A binder for the RimI-like ribosomal protein S18 acetylase of Azomonas faces a chemically mixed site, where nonpolar side chains, charged groups and the backbone of several strands lie close together. Covering such a surface strips away water, which pays off for nonpolar groups but is costly for polar ones unless the binder supplies new partners.

The target sequence is: MVHIREKTINDSAAVAEVITLATADLRRVYRPVSKPMKRAILEEKYISKMLVAVDGELIFGVAEYYTKPDSLYIQGLATHPQHRRRGIAQALINAVEEIAIRENKPKLTLSTIKETGNSQIFARLGFIVVNEVRAEEFEGIDGQNVIKVEMVRIRGCST

The starting design, a minibinder of 64 residues, is: MEKEIEELKEFLKKRKRKLFAGMSSKAFIEEIEEFLKGFPEKLKKEILEEAYWFLFARKFPLSQ

Modelled complex:
């Protein structure tokens, strides 16, 4: 049975592997641009926390989030490719929402790259689009611009 | 060249593990840039892109 808990230091190798596997398909759509990406990393000012989705000793999903003044921002959400469509992403988002309730944050937020089609997945998970901007940190495989889609889920909206 | 590529892969694997064990993103990139001093520019670019890709997995939600 899959359950959600906080990541521990002993999970670090398994988490790195799940994230690596889960991002493989994205590499066919876009890639990082070095200077803007390095600048974004150096300007990072929040400390993230991670949740893991586990079944026995195995980790099948990871959510990374951090607290902003008016939201919990989901920085990363990864499901092991062989365990997709088991509701793991929904379970991780529900766990982040429970944290938002305890911390009195009114909303969950995230960003995704339009060209991946992932905004449709997050729409089914209750997120709505609130902004689209050119993503300076990335470019398409052919050097074209890609779009960062900013999305919000208001706390208390049912799944 | 293939031997050096394998050594770079092991270096990255260790740094990826350290990143999730508490190393900051800044320290991660700085250590990789320092290790790559003196490497051919094409190889530097490839390794830095891999490093940024790995850090990106922490920045944006992924496909379901």
């Amino acid at each position: 049975m899959v359950h959600i808990r906080e990541k521990t230091i002993n999970d670090s190798a398994a988490v790195a592997e799940v994230i690596t596997l889960a991002t493989a398909d994205l590499r066919r759509v876009y890639r990082p641009v070095s200077k803007p990406m390095k600048r974004a990393i150096l300007e990072e000012k929040y400390i993230s926390k991670m949740l893991v989705a586990v079944d026995g000793e195995l980790i099948f999903g990871v959510a990374e989030y951090y607290t902003k003044p008016d939201s919990l921002y989901i920085q990363g959400l990864a499901t092991h490719p062989q365990h997709r469509r088991r509701g793991i992403a929904q379970a991780l988002i529900n766990a982040v929402e429970e944290i938002a309730i305890r911390e009195n944050k009114p909303k969950l937020t995230l960003s995704t790259i339009k060209e991946t089609g992932n905004s449709q997945i997050f729409a089914r998970l209750g997120f709505i689009v609130v902004n689209e901007v050119r993503a300076e940190e990335f470019e398409g495989i052919d050097g074209q611009n890609v779009i960062k889609v900013e999305m919000v889920r208001i706390r208390g909206c049912s799944t | 060249m293939e031997k050096e590529i394998e050594e770079l892969k092991e270096f990255l694997k260790k740094r990826k593990r350290k990143l999730f064990a508490g190393m900051s993103s800044k320290a991660f990139i700085e250590e990789i840039e320092e290790f790559l001093k003196g490497f051919p520019e094409k190889l530097k670019k490839e390794i830095l892109e891999e490093a940024y890709w790995f850090l990106f997995a922490r920045k944006f939600p992924l496909s379901q």

All structures and effects on binding described here are predictions from a computer model, not laboratory measurements.

The binder has three helices and a short terminal strand. Its first helix lies against the target's helix around Ser12 and Ala16. Its second reaches target Lys38 and Ile41, its third spans the site from target Arg27 to Glu64, and its strand pairs with the backbone of target Leu77. Each round makes one or more swaps in the current lead, the best binder so far.

Round 1 makes E50L, Y52E and R58E in the third helix, and predicted affinity is lower. The variant cannot be placed reliably, so only the old contacts offer clues. Binder Glu50 and Arg58 form salt bridges with target Arg27 and Glu64, while binder Tyr52 rests against target Pro32, Met37 and Ile41. Removing these charge pairs and putting a carboxylate on a largely nonpolar patch could each contribute.

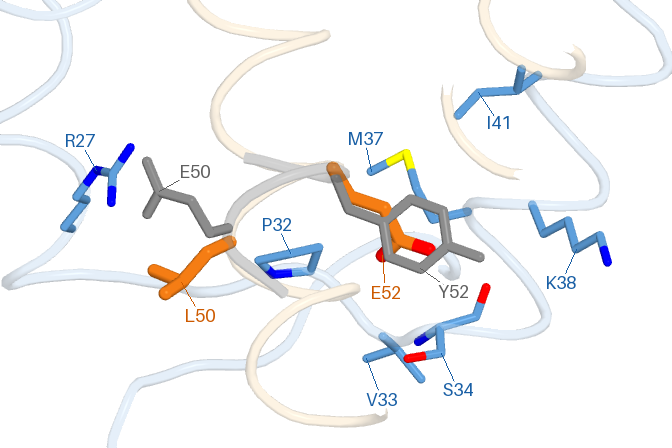
Y52E and E50L are overlaid on the earlier pose near target Arg27, Pro32 and Met37, with old side chains gray, new ones orange and target residues blue. Throughout, dashed lines are the polar contacts of just the one model drawn; some don't hold up in repeat predictions, and the text doesn't count them.

Round 2 makes F20I in the first helix, and predicted affinity is much higher. Both side chains touch target Ser12, Val15, Ala16 and Met50. Isoleucine gives up target Ile19 and a backbone hydrogen bond to Ser12, but adds packing against target Lys7. Elsewhere, binder Arg17 reaches target Ser12, and binder Ser25 gains a hydrogen bond to target Glu44. The smaller, branched side chain probably lets the binder seat better. This variant becomes the current lead.

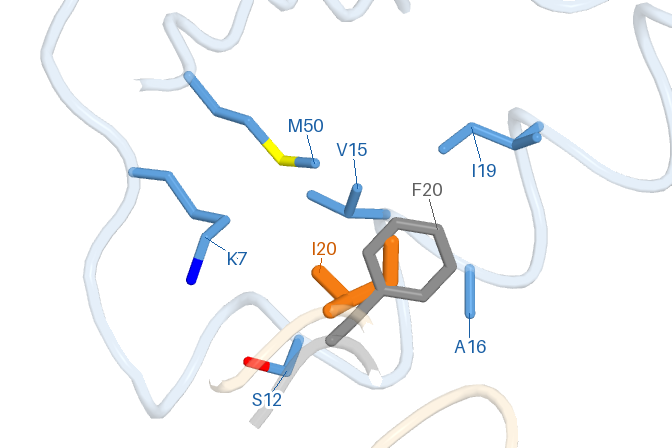
F20I is shown among target Lys7, Ser12, Val15, Ala16, Ile19 and Met50.

Round 3, with S25I, E50D and F54V, is computed to be strongly unfavorable. In the binder's second helix, Ile25 still touches target Ile41 but has no hydroxyl for target Glu44. Binder Asp50 keeps the salt bridge, whereas Val54 loses phenylalanine's hold on target Ala16 and Ile19. Lost packing and lost hydrogen bonding may share the blame.

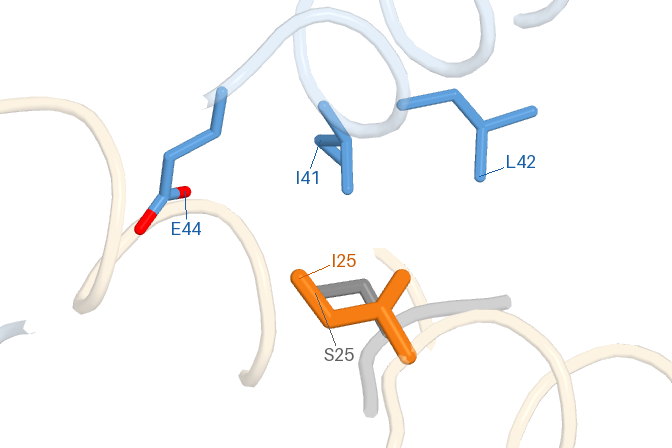
S25I is shown beside target Ile41, Leu42 and Glu44.

Round 4 combines E33S, R58D and L62R, and predicted affinity is lower. The first two swaps remove salt bridges to target Lys38 and Glu64, although binder Asp58 finds new hydrogen bonds with target Tyr30 and Thr112. In the binder's strand, Arg62 only grazes the surface, where leucine lay against target Leu77. The new polar contacts apparently do not repay these losses.

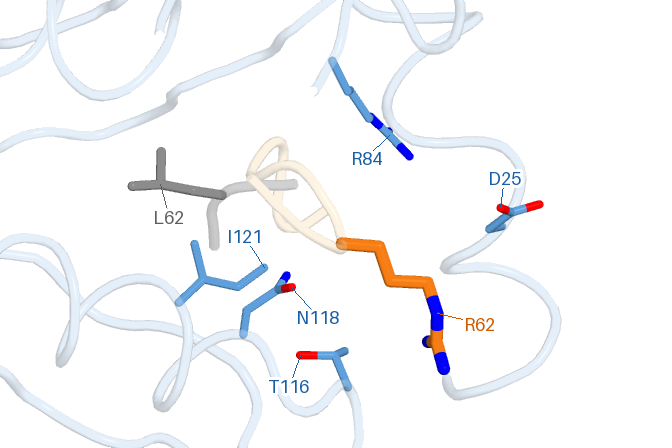
L62R is shown near target Arg84, Asn118 and Ile121, with the old binder overlaid on the new pose.

In round 5, K16Y, I20E and L62M give much lower predicted affinity, and no dependable pose emerges. The swaps remove the lysine that hydrogen bonds to target Thr20 and alter the strand's leucine. They also put a charge where isoleucine meets target Val15 and Met50, a plausible cost because carboxylates resist burial.

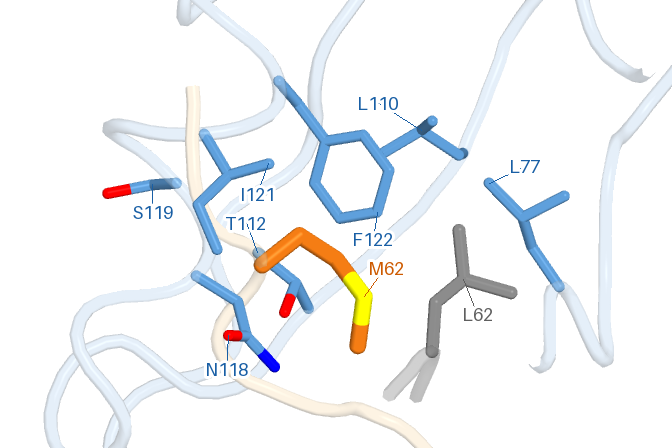
L62M is overlaid on the earlier pose near target Leu77, Leu110 and Phe122.

Round 6 tries F56A, R58Y and F60L in the third helix, a set computed to be unfavorable. Binder Ala56 still touches target Met37 and Phe138, and binder Tyr58 and Leu60 gain backbone hydrogen bonds to target Gly76 and Gln75. However, the salt bridge to target Glu64 becomes an ordinary hydrogen bond, and binder Leu62 leaves target Leu77. Added contacts need not outweigh those they displace.

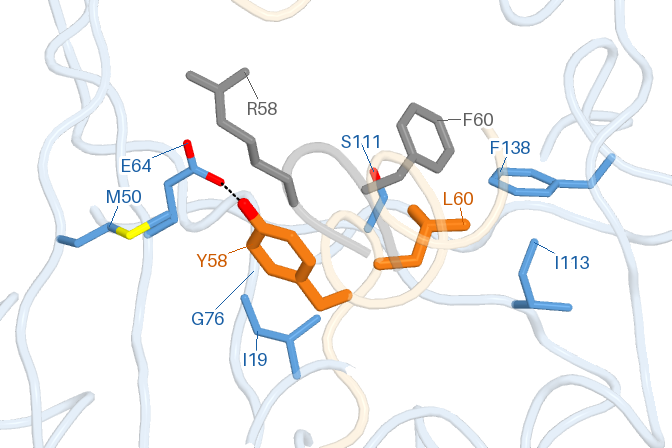
F60L and R58Y are shown with target Met50, Glu64, Gly76 and Phe138.

Round 7 introduces E49R, F54Y and L55N, also in the third helix, and predicted affinity is much lower. Binder Arg49 gains a hydrogen bond to the backbone of target Pro32 but brings its positive charge close to target Arg31. Binder Tyr54 trades packing on target Ala16 for a hydrogen bond, and Asn55 all but loses leucine's contact with target Ile41. Repulsion and poorer nonpolar packing are likely contributors.

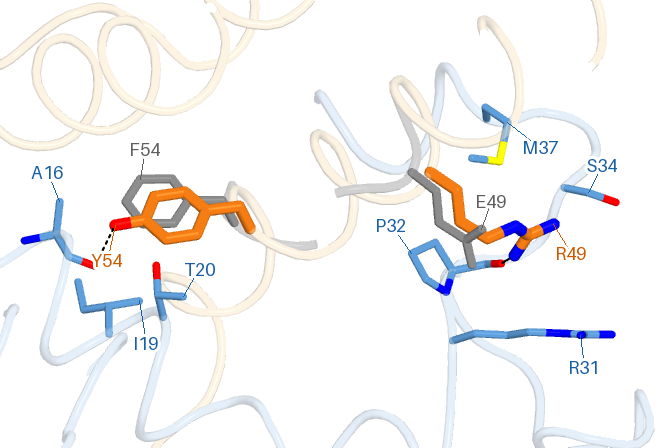
E49R and F54Y are shown with target Ala16, Ile19, Arg31 and Pro32.

The swaps of round 8, I20H, K59N and L62Y, are computed to be strongly unfavorable, and the binder's placement becomes uncertain. Asparagine cannot reproduce the salt bridge from binder Lys59 to target Glu44. The other swaps put more polar rings where aliphatic side chains meet target Val15 and Leu77, which may spoil the fit.

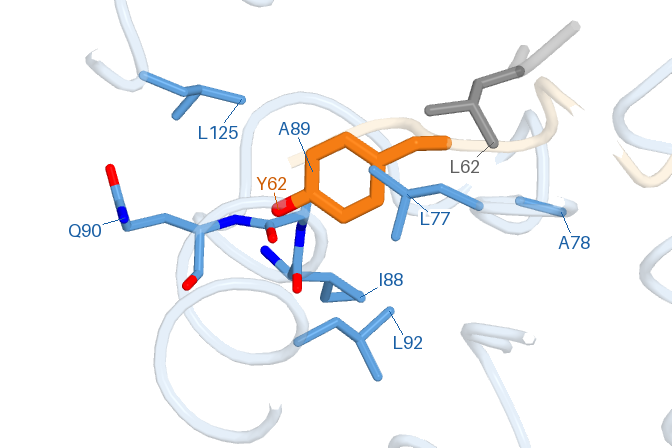
L62Y is overlaid on the earlier pose near target Leu77, Ala78 and Ala89.

With A21Y, E50F and P61A in round 9, predicted affinity is much lower, again without a trustworthy pose. Phenylalanine cannot form the salt bridge to target Arg27, and tyrosine may crowd the spot where alanine touches target Ile9. Binder Pro61 has little contact to lose.

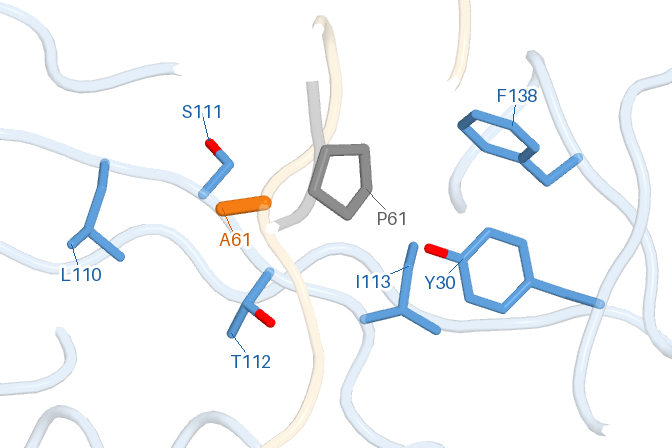
P61A is overlaid on the earlier pose near target Ser111, Thr112 and Phe138.

Round 10 makes I5L, A21E and P61G, which together are computed to be favorable. Binder Glu21 keeps the contact with target Ile9 and extends to Ser12. Binder position 5 has no steady contact before or after, and Gly61, like proline, only brushes the target. Glycine may let the strand relax, but the contacts do not establish which swap helps. All three enter the current lead.

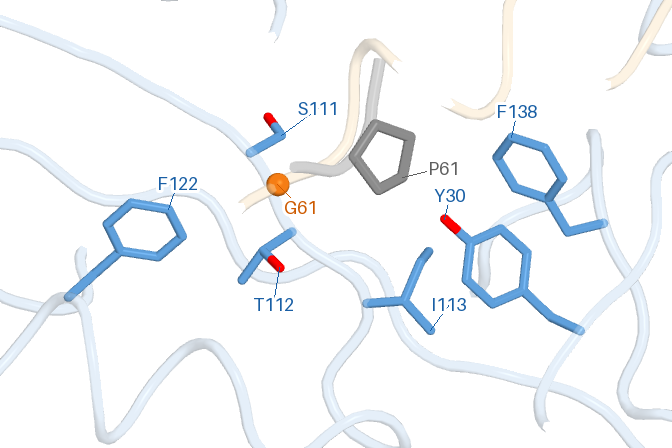
P61G is shown near target Ser111, Thr112 and Phe122.

Round 11 tests R17K alone, and predicted affinity is essentially unchanged. Both long, positive side chains lie against target Ser12 and Ala13, suggesting that arginine's guanidinium group is dispensable here. The current lead keeps Arg17.

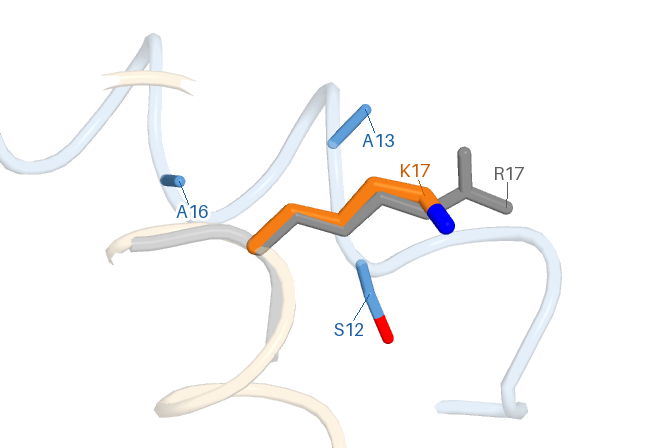
R17K is shown beside target Ser12, Ala13 and Ala16.

Round 12 brings K26P, F56N and Q64N, and predicted affinity is much lower, with no reliable pose. In the current lead, Lys26 touches target Leu42, Phe56 covers target Met37, Ala40 and Phe138, and Gln64 hardly engages. Proline may distort the binder's second helix, and asparagine is probably a poor cover for that nonpolar patch.

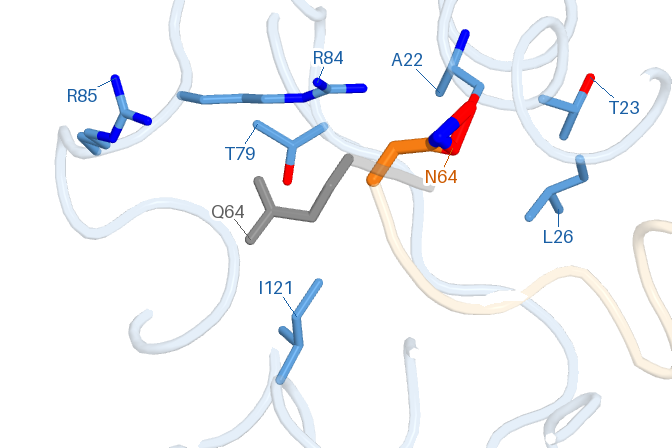
Q64N is shown near target Arg84, Arg85 and Ile121.

Round 13 makes the reversal I20F, which is computed to be unfavorable. Phenylalanine recovers its original contacts, including target Ile19, but binder Phe54 loses that same residue and binder Lys16 loses its hydrogen bond to target Thr20. The ring seems to gain its place at its neighbors' expense, and the preference agrees with round 2.

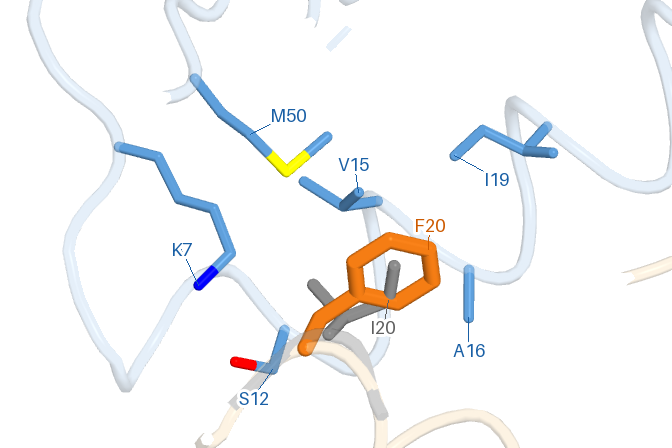
I20F is shown among target Ser12, Val15, Ala16, Ile19 and Met50.

For I20K, F54M and R58E in round 14, predicted affinity is much lower. Binder Lys20 loses target Val15, and Met54 does not hold target Ala16 and Ile19. Binder Glu58 still touches target Ile19 but cannot form a salt bridge with target Glu64. Both packing and charge pairing appear to suffer.

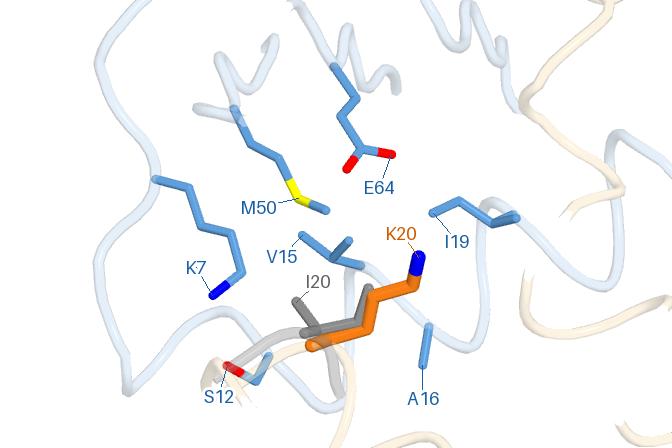
I20K is shown with target Lys7, Ser12, Val15 and Met50.

Round 15, comprising K16L, E21I and S25G, is computed to be unfavorable. The hydrogen bonds from binder Lys16 and Ser25 to target Thr20 and Glu44 disappear. Binder Ile21 moves onto the patch around target Val15 and Met50 that Ile20 occupies in the current lead, while binder Arg17 loses its contacts. This pattern suggests that the first helix slips.

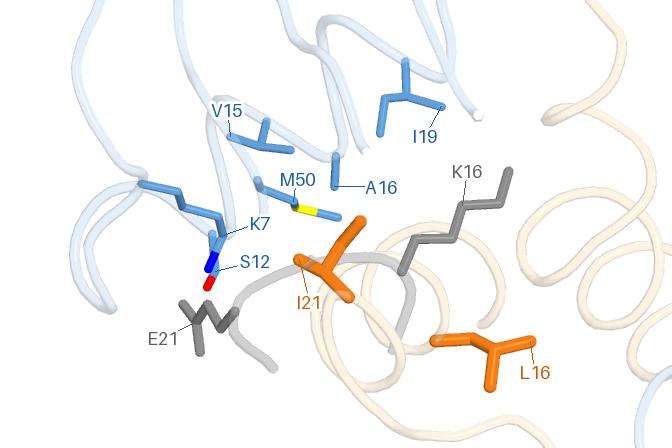
E21I and K16L are shown near target Ser12, Val15 and Met50, with the old binder overlaid on the new pose.

Round 16 joins R17K, Y52V and Q64A, and predicted affinity is higher. Binder Lys17 keeps arginine's contacts, Val52 retains target Pro32 and Met37 but not Ile41, and the binder's terminal Ala64 makes only glancing contact. The pose shifts, bringing binder Leu62 against target Gly76, Leu110 and Thr112, while binder Glu33 loses its salt bridge and Ile20 its backbone hydrogen bond. Better strand packing may explain the gain, though no single swap can be credited. The current lead takes all three.

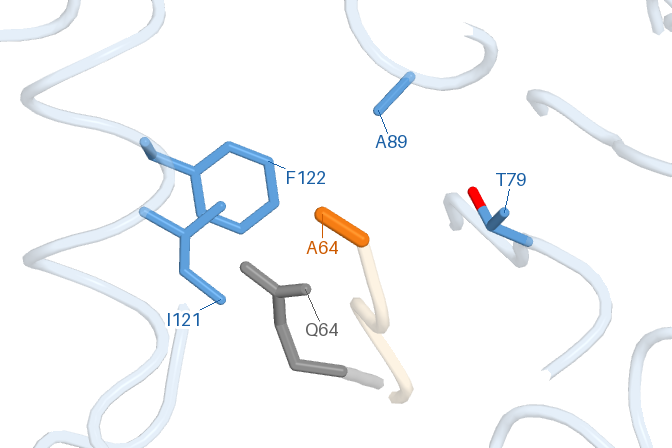
Q64A is shown near target Thr79, Ala89, Ile121 and Phe122, with the old binder overlaid on the new pose.

Round 17 applies F28Y, E50D and S63M, and predicted affinity is lower. Binder position 28 still has no steady contact, and Asp50 preserves the salt bridge. Binder Met63 touches target Leu77 and Phe122 but forfeits serine's hydrogen bonds to target Ala22 and Arg84, along with backbone pairing to target Leu77 and Thr79. Binder Leu62 also loses packing, so a disturbed strand is a reasonable explanation.

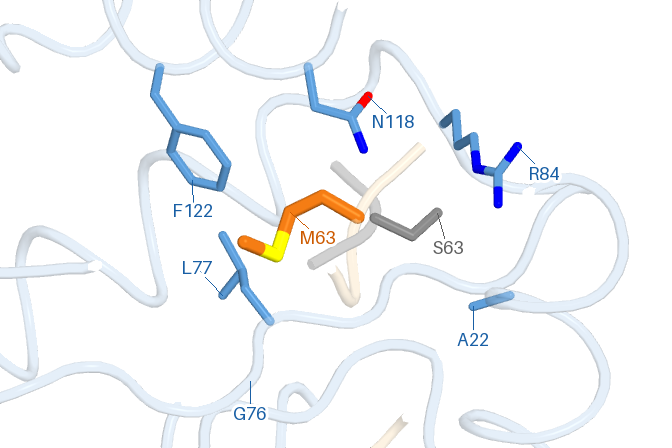
S63M is shown with target Ala22, Leu77, Arg84 and Phe122.

The best design overall comes from round 16. It carries I5L, R17K, F20I, A21E, Y52V, P61G and Q64A, and its predicted affinity is much higher than that of the starting design, with a confidently modelled interface.

Its sequence is: MEKELEELKEFLKKRKKKLIEGMSSKAFIEEIEEFLKGFPEKLKKEILEEAVWFLFARKFGLSA

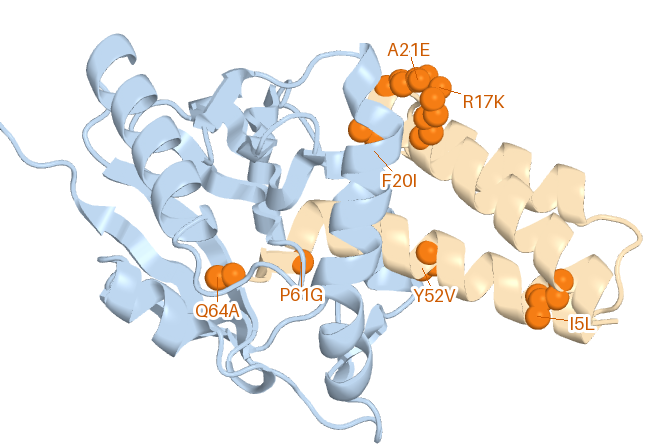
The final complex is shown with the target pale blue, the binder pale orange and side chains that differ from the start as orange spheres.

Against this target, the predictions most clearly favor a compact, branched nonpolar side chain at binder position 20, facing target Val15, Ala16 and Met50. Single swaps in both directions place isoleucine above phenylalanine. The other preferences rest on grouped swaps and modelled contacts, so they are less certain.

In the binder's third helix, the predictions favor Glu50 and Arg58 opposite target Arg27 and Glu64, with phenylalanines at binder positions 54 and 56 covering nonpolar patches. Binder Trp53, never varied, lies against target Leu26 and Tyr30, and valine suffices at binder position 52. The binder's strand is best served by Leu62 for packing and a small, polar Ser63 for hydrogen bonding, while binder Lys16 supplies a partner for target Thr20. The predictions argue against charged or polar residues at binder position 20, acids at 58, bulkier replacements at 62 and 63, a positive charge beside target Arg31, and asparagine in place of the nonpolar side chains at binder positions 55 and 56.